Designing a minibinder against a plasmid stabilization protein

The target was a plasmid stabilization protein from Methanomicrobiales.

Target sequence: MVECKYKKACIKDLVNVPTTHKDKIAKIIFEDIPESDSIWECGLDITPMKGYPECYRVRVGKYRIGLKISDNIIKFYRIKSREEIYSVFP

Starting minibinder: ENEEEEEDEEKEISVTVPSSPKGESSVIRIVATILKVAVLMLKSEAKKGKSPEASLETLRIARQLIDLAIRMLEKKLNQ

Here is the predicted structure of the unmutated complex.
């Protein structure tokens, strides 16, 4: 059982993503992760951010989903291109 | 501390994934989740008395979330 929280900034980022990537990312954050028993078993390209142990990024093409994981709570912070994610997340 | 306390209603939309009943399509749950996010963003806007510009922006975001939910449902129903 997974509790998901979505920062307003993350939702604003999502709606600005081009449609093809937007739909794929939405499936990840609204379906794959929330319906999983563990985010680690979703088949996602998820990597910890060095120096920030609770912070992770999920790679989706040229986009990154920045999130934080605490126990069974997953907080979705930002969705940005590879070049932009580090200026806003963590 | 203010920056660490940015967990107010306007910063987060909390969604708990409901127990998946057998025989129910996960598509309906996913659509409901997206719509719930849209509703909660709108409720957060109404609760804070935001400017007309912020309200319009939030409504446009909600419209895009609804469009997204529709596309996800259409894709699942056509498969």
């Amino acid at each position: 059982m997974v509790e998901c929280k979505y920062k307003k900034a993350c939702i604003k980022d999502l709606v600005n993503v081009p449609t093809t990537h937007k739909d794929k990312i939405a499936k990840i954050i609204f379906e794959d992760i929330p319906e999983s028993d563990s985010i680690w078993e979703c088949g996602l390209d998820i990597t910890p951010m060095k120096g920030y142990p609770e912070c992770y990024r999920v790679r989706v093409g040229k986009y990154r989903i920045g999130l934080k994981i605490s126990d069974n709570i997953i907080k979705f912070y930002r969705i940005k291109s590879r070049e932009e994610i580090y200026s806003v997340f963590p | 501390e203010n920056e660490e306390e940015e967990e107010d209603e306007e910063k987060e939309i909390s969604v708990t994934v409901p127990s998946s009943p057998k025989g129910e399509s996960s598509v309906i749950r996913i659509v409901a989740t997206i719509l719930k996010v849209a509703v909660l963003m709108l409720k957060s806007e109404a609760k804070k008395g935001k400017s007309p510009e912020a309200s319009l922006e939030t409504l446009r975001i909600a419209r895009q979330l609804i469009d997204l939910a529709i596309r996800m449902l259409e894709k699942k129903l056509n498969q």

Every structure and outcome here was predicted by a model, and none was measured in an experiment.

The first variant gave the binder leucine in place of Glu9 and glycine in place of Glu45. It ranked better and became the running best, so both mutations were carried forward. Glu9, in the first helix, had only grazed the target's Lys8, while Glu45, in the second, had no lasting partner. Neither replacement made a steady contact, so the contacts left the gain unexplained.

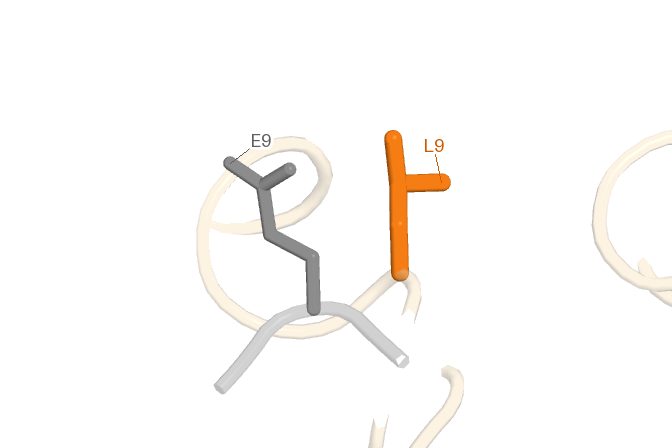
Leucine in place of binder Glu9, with the old side chain gray and the new one orange; target residues, blue in close-ups, are too distant to appear. The close-ups each come from a single predicted structure, whose polar contacts are dashed; the text follows the consensus of the predictions, so the two can differ.

Next came lysine in place of Ser19 and methionine in place of Leu65. The ranking hardly moved, and neither was kept. In a binder loop, Lys19 only brushed the target's Met1, where serine had packed. In the third helix, Met65 retained leucine's contacts with the target's Ile11 and Val15 and reached Phe30 too. A flexible, nonpolar chain seemed acceptable on this greasy patch.

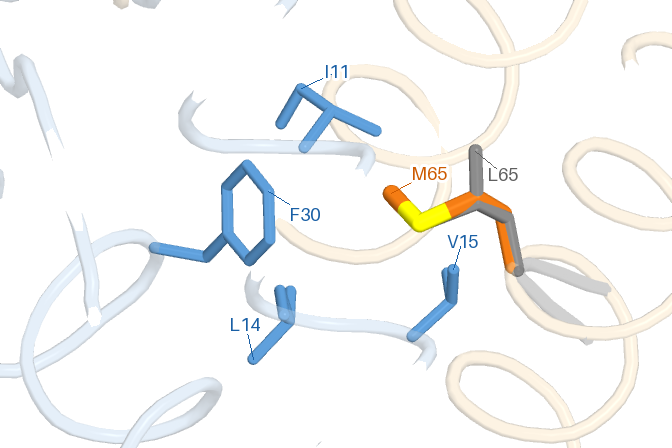
Methionine in place of binder Leu65, with the target's Ile11, Leu14, Val15 and Phe30.

With leucine in place of Ser14 and phenylalanine in place of Leu65, the design ranked far worse. Position 14, on the binder's strand, lay against the target's Lys5 either way. Phe65 added the target's Leu14 and Phe30 to its neighbours, but binder Glu12 lost its salt bridge to the target's Lys75. The rigid ring may have fitted poorly despite touching more, though either mutation could have contributed.

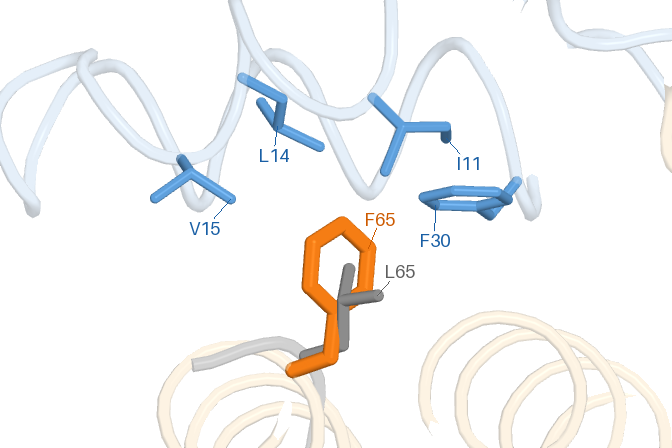
Phenylalanine in place of binder Leu65, with the target's Ile11, Leu14, Val15 and Phe30.

Another variant combined lysine in place of Ser14, glycine in place of Val17 and leucine in place of Gln64. By the model, it was less likely to bind. On the binder's strand, Lys14 gained a salt bridge to the target's Glu3, and Gly17 traded valine's packing against the target's Pro34 for a backbone hydrogen bond to its Val2. In the third helix, Leu64 stayed against the target's Val15 but could not hydrogen-bond to its Lys22 as glutamine had. The losses may have outweighed the new polar contacts.

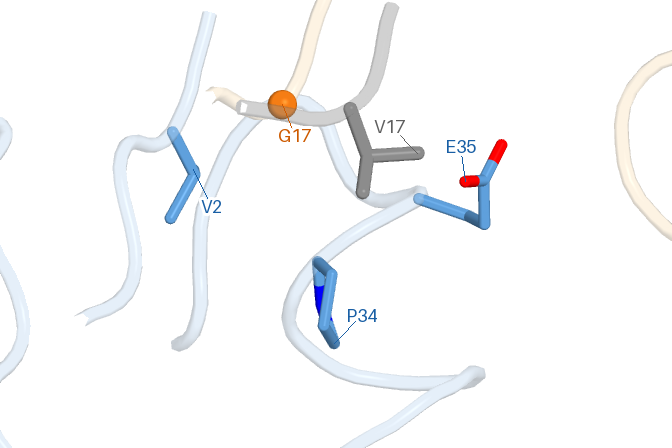
Glycine in place of binder Val17, with the target's Val2, Pro34 and Glu35.

Aspartate in place of Glu12, together with aspartate in place of Leu65, ranked far worse. The model could not place this binder reliably, leaving only the old contacts to reason from. Shortening the strand's Glu12 may have put the target's Lys75 out of reach, and burying a charge against its Ile11 and Val15 would be costly, since charged groups resist leaving water.

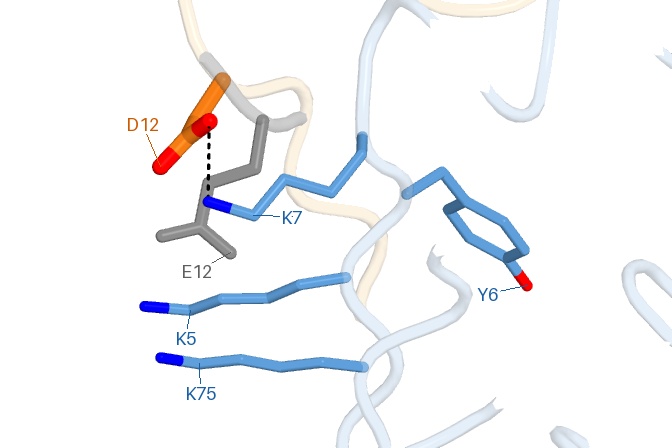
Aspartate in place of binder Glu12, with the target's Lys5, Tyr6, Lys7 and Lys75.

The binder then received arginine in place of Lys11, aspartate in place of Glu12 and lysine in place of Leu65. It ranked far worse, again without a trustworthy arrangement of the two chains. Its loop residue Lys11 had bonded to the target's Lys8 through the backbone, which arginine could also do. A charge of either sign at position 65 looked suspect, but both charged variants also carried Asp12, so the effects could not be separated.

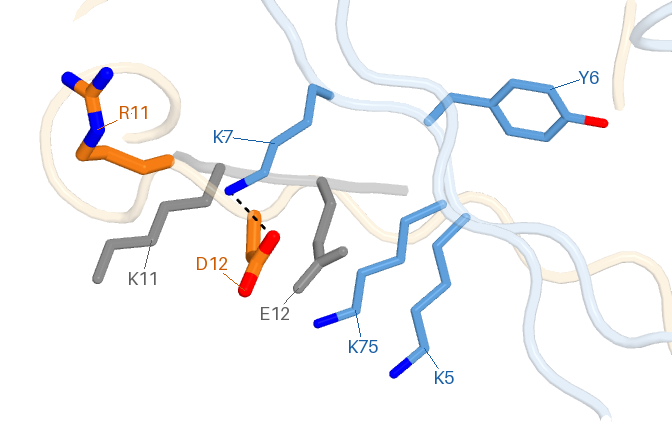
Aspartate in place of binder Glu12 and arginine in place of Lys11, with the target's Lys5, Tyr6, Lys7 and Lys75.

Glutamine in place of Glu4, serine in place of Glu10 and isoleucine in place of Pro21 left the ranking about the same. The two glutamates, in the binder's first helix, had merely skimmed the target's Glu3 and Lys8, and their replacements found no steady partner. Loop position 21 had none before or after, so there was apparently little to lose.

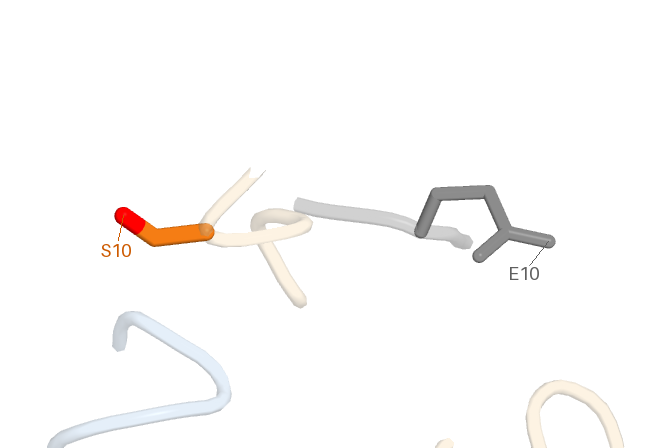
Serine in place of binder Glu10, with the old binder overlaid on the new pose and no target residue near enough to draw.

A variant with lysine in place of Ile30, tryptophan in place of Met41 and leucine in place of Ile61 ranked worse. Ile30, in the binder's second helix, had rested against the target's Phe30, Glu31 and Glu35; lysine kept only Glu31, forming a salt bridge, while binder Lys76 lost its bridge to that residue. Farther along the second helix, Trp41 kept the target's Lys8 and Ile11 but lost its Lys12. Leu61, in the third, added the target's Ile11. Poorer packing along the second helix was one plausible cause.

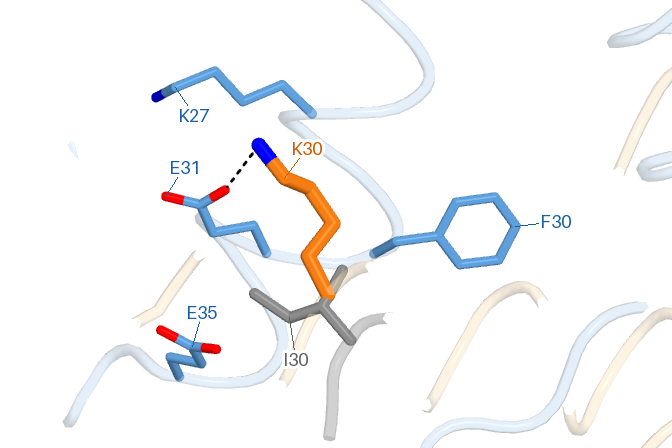
Lysine in place of binder Ile30, with the target's Lys27, Phe30, Glu31 and Glu35.

Then came aspartate in place of Glu10, valine in place of Pro21 and phenylalanine in place of Leu68. This design was about as likely to bind as the running best, by the model. Neither Asp10 nor Val21 held a contact. In the binder's third helix, Leu68 had met the target's Asp23 and Ala26, whereas the ring met only Ala26. Binder Leu65 swapped the target's Val15 for its Phe30, suggesting that the packing adjusted without benefit.

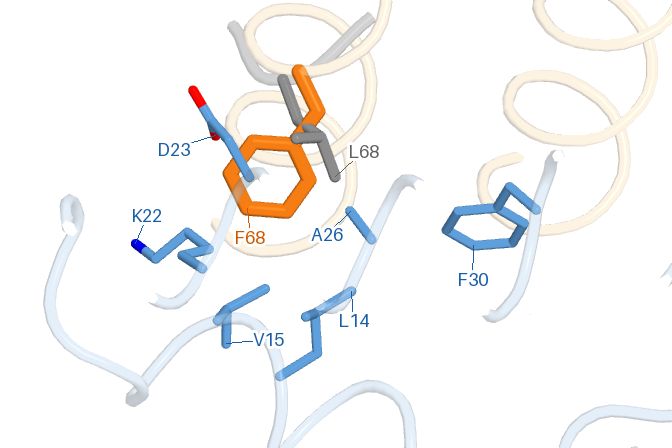
Phenylalanine in place of binder Leu68, with the target's Leu14, Val15, Lys22, Asp23, Ala26 and Phe30.

Aspartate in place of Glu10, tyrosine in place of Ser14 and phenylalanine in place of Ser19 ranked roughly level with the running best. Binder Tyr14 leaned on the target's Lys5 as serine had, Phe19 let go of the target's Met1, and Asp10 had no steady partner. Position 14 appeared to have room for a large side chain, and the Met1 contact seemed dispensable.

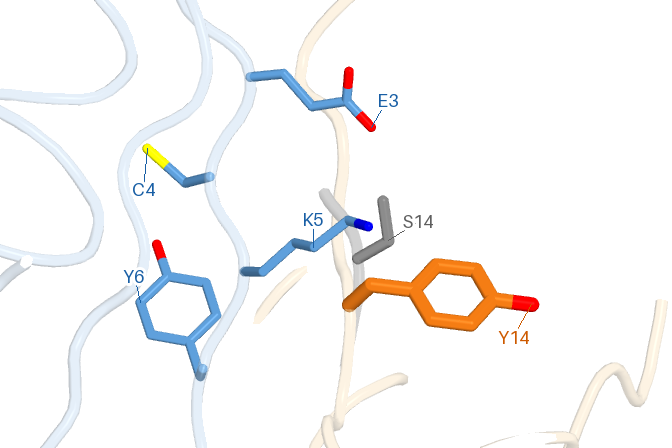
Tyrosine in place of binder Ser14, with the target's Glu3, Cys4, Lys5 and Tyr6.

With glutamine in place of Lys11 and threonine in place of Ile34, the binder ranked worse. Gln11 preserved the backbone bond to the target's Lys8 and added packing there. In the second helix, however, Ile34 had pressed against the target's Phe30, which the smaller, more polar threonine scarcely reached. Losing that nonpolar contact seemed the likelier cause, although it was not tested alone.

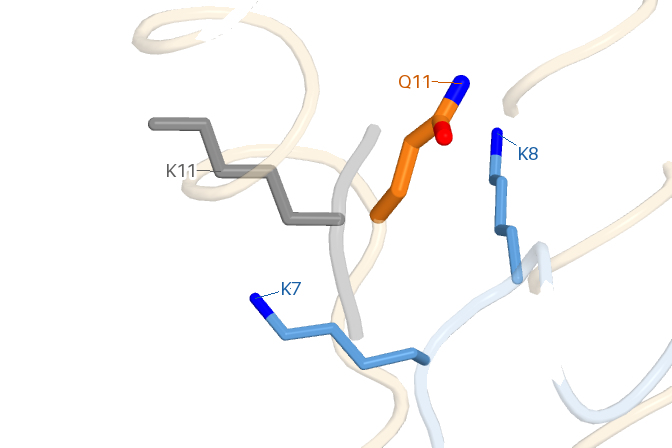
Glutamine in place of binder Lys11, with the target's Lys7 and Lys8.

Serine in place of Glu10 and leucine in place of Arg71 made no real difference to the ranking. Binder position 10 still grazed the target's Lys8. Arg71, in the third helix, had formed a salt bridge with the target's Asp23 while sitting close to its positive Lys22; leucine only brushed its Thr19. Removing an attraction and a repulsion together may have evened out, as may the contacts gained and lost elsewhere.

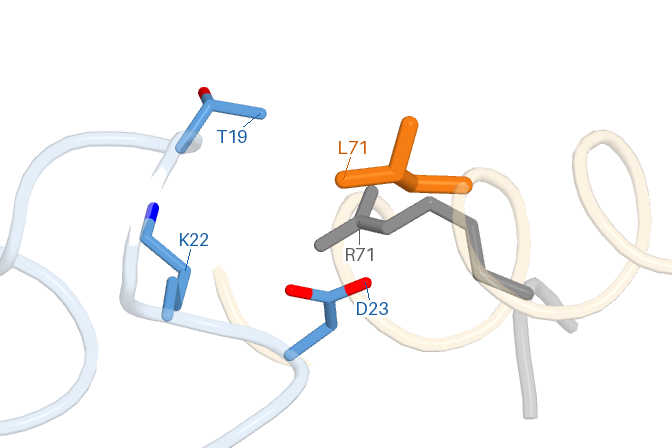
Leucine in place of binder Arg71, with the target's Thr19, Lys22 and Asp23.

The next variant had glutamine in place of Leu9, aspartate in place of Met41 and histidine in place of Arg71. The model judged it less likely to bind. Binder Asp41 formed salt bridges with the target's Lys8 and Lys12 but gave up methionine's contact with its Ile11. Gln9 and His71 made hydrogen bonds to the target's Lys7 and Asp23, the latter replacing a salt bridge. The binder also shifted, its Val17, Ile30 and Ile34 losing the target's Pro34, Glu31 and Phe30, respectively. Matching charges apparently did not compensate for lost packing.

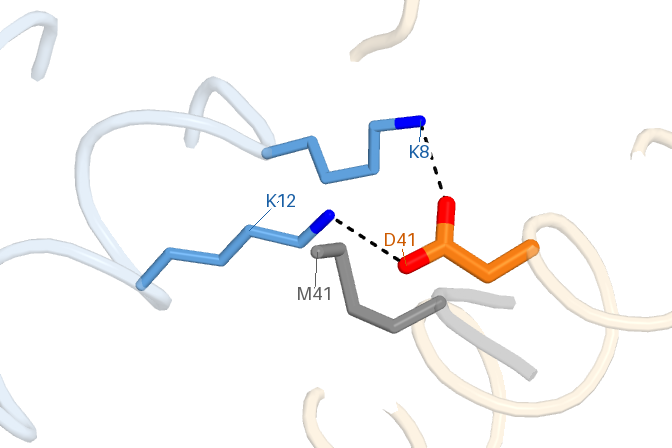
Aspartate in place of binder Met41, with the target's Lys8 and Lys12 and the old binder overlaid on the new pose.

Pairing serine in place of Glu10 with phenylalanine in place of Leu65 gave a design that ranked worse. As before, the ring touched the target's Ile11, Leu14, Val15 and Phe30, and binder Glu12 lost its bridge to the target's Lys75. Ser10 had no steady contact and had appeared in two variants with little effect, which pointed to the bulky ring as the probable cause.

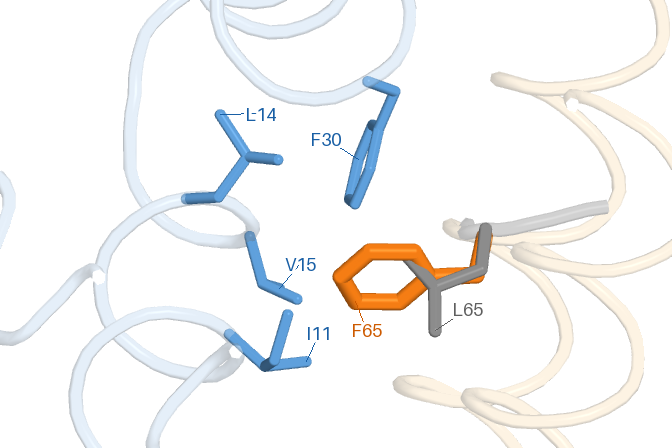
Phenylalanine in place of binder Leu65, beside the target's Ile11, Leu14, Val15 and Phe30.

Another variant carried aspartate in place of Glu10, phenylalanine in place of Val17 and lysine in place of Ser20. It ranked far better, and all three mutations passed into the new running best. Where valine had packed only against the target's Pro34, the ring also reached its Cys4, and the backbone bonded to its Val2. Glycine had made that bond too, so the larger nonpolar surface may have been what helped at this end of the strand.

Near the other end, binder Asp10 now made a salt bridge and a backbone hydrogen bond with the target's Lys7, while binder Asp8 and Leu9 engaged the target's Lys8 and Ala9. Loop position 20 still had no steady partner, and the third helix lost some contacts. Since Asp10 had appeared in variants that brought no gain, Phe17 was a plausible contributor, but its share was not isolated.

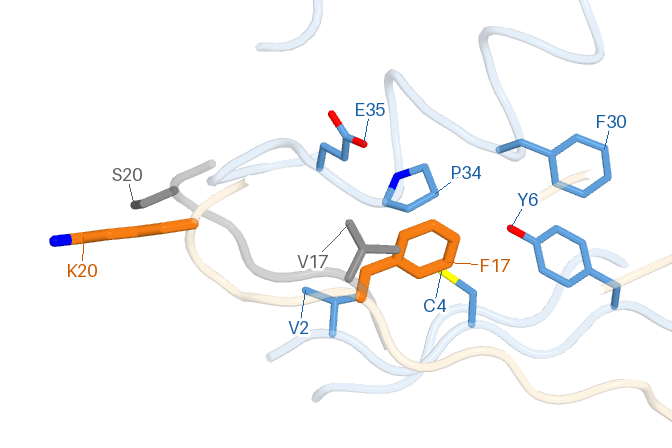
Phenylalanine in place of binder Val17 and lysine in place of Ser20, with the target's Val2, Cys4, Tyr6, Phe30, Pro34 and Glu35.

From that design, glutamate in place of Asp10 and glutamine in place of Leu65 ranked far worse. Binder Glu10 lost aspartate's hold on the target's Lys7, and the new contacts of binder Asp8 and Leu9 went too. Gln65 kept the target's Ile11 but not its Val15. Both a loosened first helix and a polar amide on the greasy patch could have mattered.

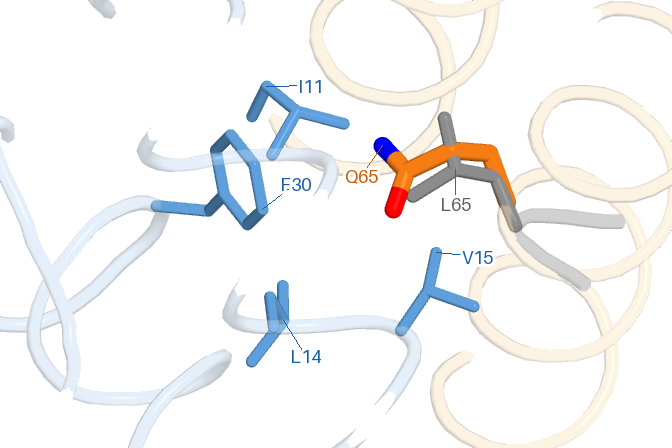
Glutamine in place of binder Leu65, with the target's Ile11, Leu14, Val15 and Phe30.

With leucine in place of Phe17, glutamate in place of Gln64 and tyrosine in place of Leu65, the design was far less likely to bind, by the model. Binder Leu17 touched the target's Pro34 and Glu35 but lost its Cys4 and Val2. Glu64 gained a salt bridge to the target's Lys22. Tyr65 spread over the same patch as phenylalanine had and hydrogen-bonded to the backbone of the target's Ile11. Removing one ring and adding the other may both have hurt.

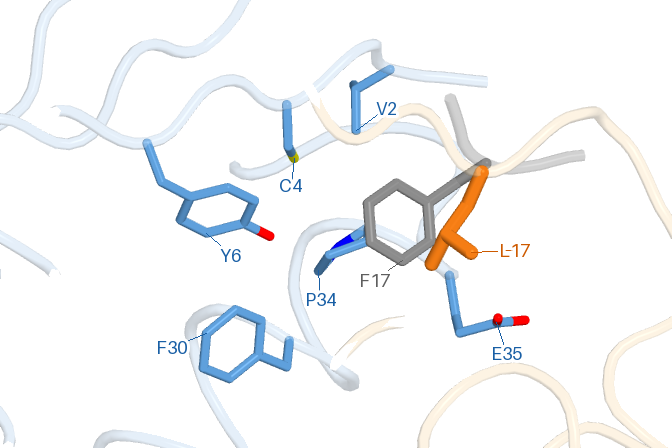
Leucine in place of binder Phe17, with the target's Val2, Cys4, Tyr6, Phe30, Pro34 and Glu35.

Threonine in place of Ile30 and glycine in place of Gln64 ranked about the same, and neither was kept. Binder Thr30 exchanged packing against the target's Lys27, Phe30 and Glu31 for a hydrogen bond to Glu31. Gly64 only skimmed the target's Val15, where glutamine had packed and bonded to the backbone. Neither original side chain seemed essential in this design.

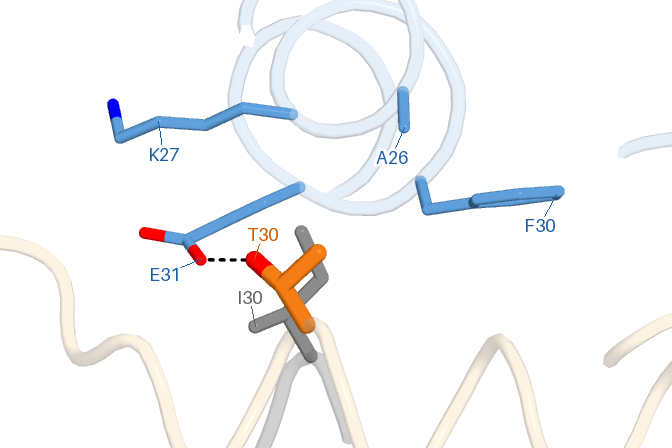
Threonine in place of binder Ile30, with the target's Ala26, Lys27, Phe30 and Glu31.

The best design overall had leucine in place of Glu9, aspartate in place of Glu10, phenylalanine in place of Val17, lysine in place of Ser20 and glycine in place of Glu45. It ranked far better than the start, with a confidently predicted interface.

Final sequence: ENEEEEEDLDKEISVTFPSKPKGESSVIRIVATILKVAVLMLKSGAKKGKSPEASLETLRIARQLIDLAIRMLEKKLNQ

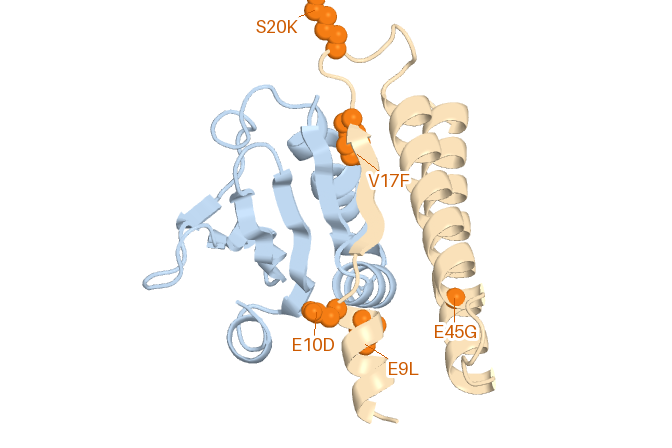
The whole final complex, with the target pale blue, the binder pale orange and side chains that differ from the start as orange spheres.

So what did this target want? The predictions favored a binder whose backbone at positions 11, 13, 15 and 17 paired with the target's Lys8, Tyr6, Cys4 and Val2, with phenylalanine at 17 covering the target's Cys4 and Pro34. In the best design, acidic side chains at binder positions 8, 10 and 12 met the target's Lys5, Lys7, Lys8 and Lys75.

They also favored medium-sized nonpolar side chains on the helices, with binder Ile34, Val37, Met41, Ile61 and Leu65 covering the target's Ile11, Val15 and Phe30. Position 65 appeared to need leucine or methionine, since every variant with an aromatic, polar or charged residue there ranked lower, though each carried other mutations. Binder positions 19, 21, 64, 68 and 71 accepted some change.

By the same predictions, the other things to avoid were a smaller side chain at binder position 17, a polar one at 34, and a charged or very bulky one at 41, all inferred from combined mutations. Extra salt bridges did not rescue the variants that lost nonpolar packing at those sites.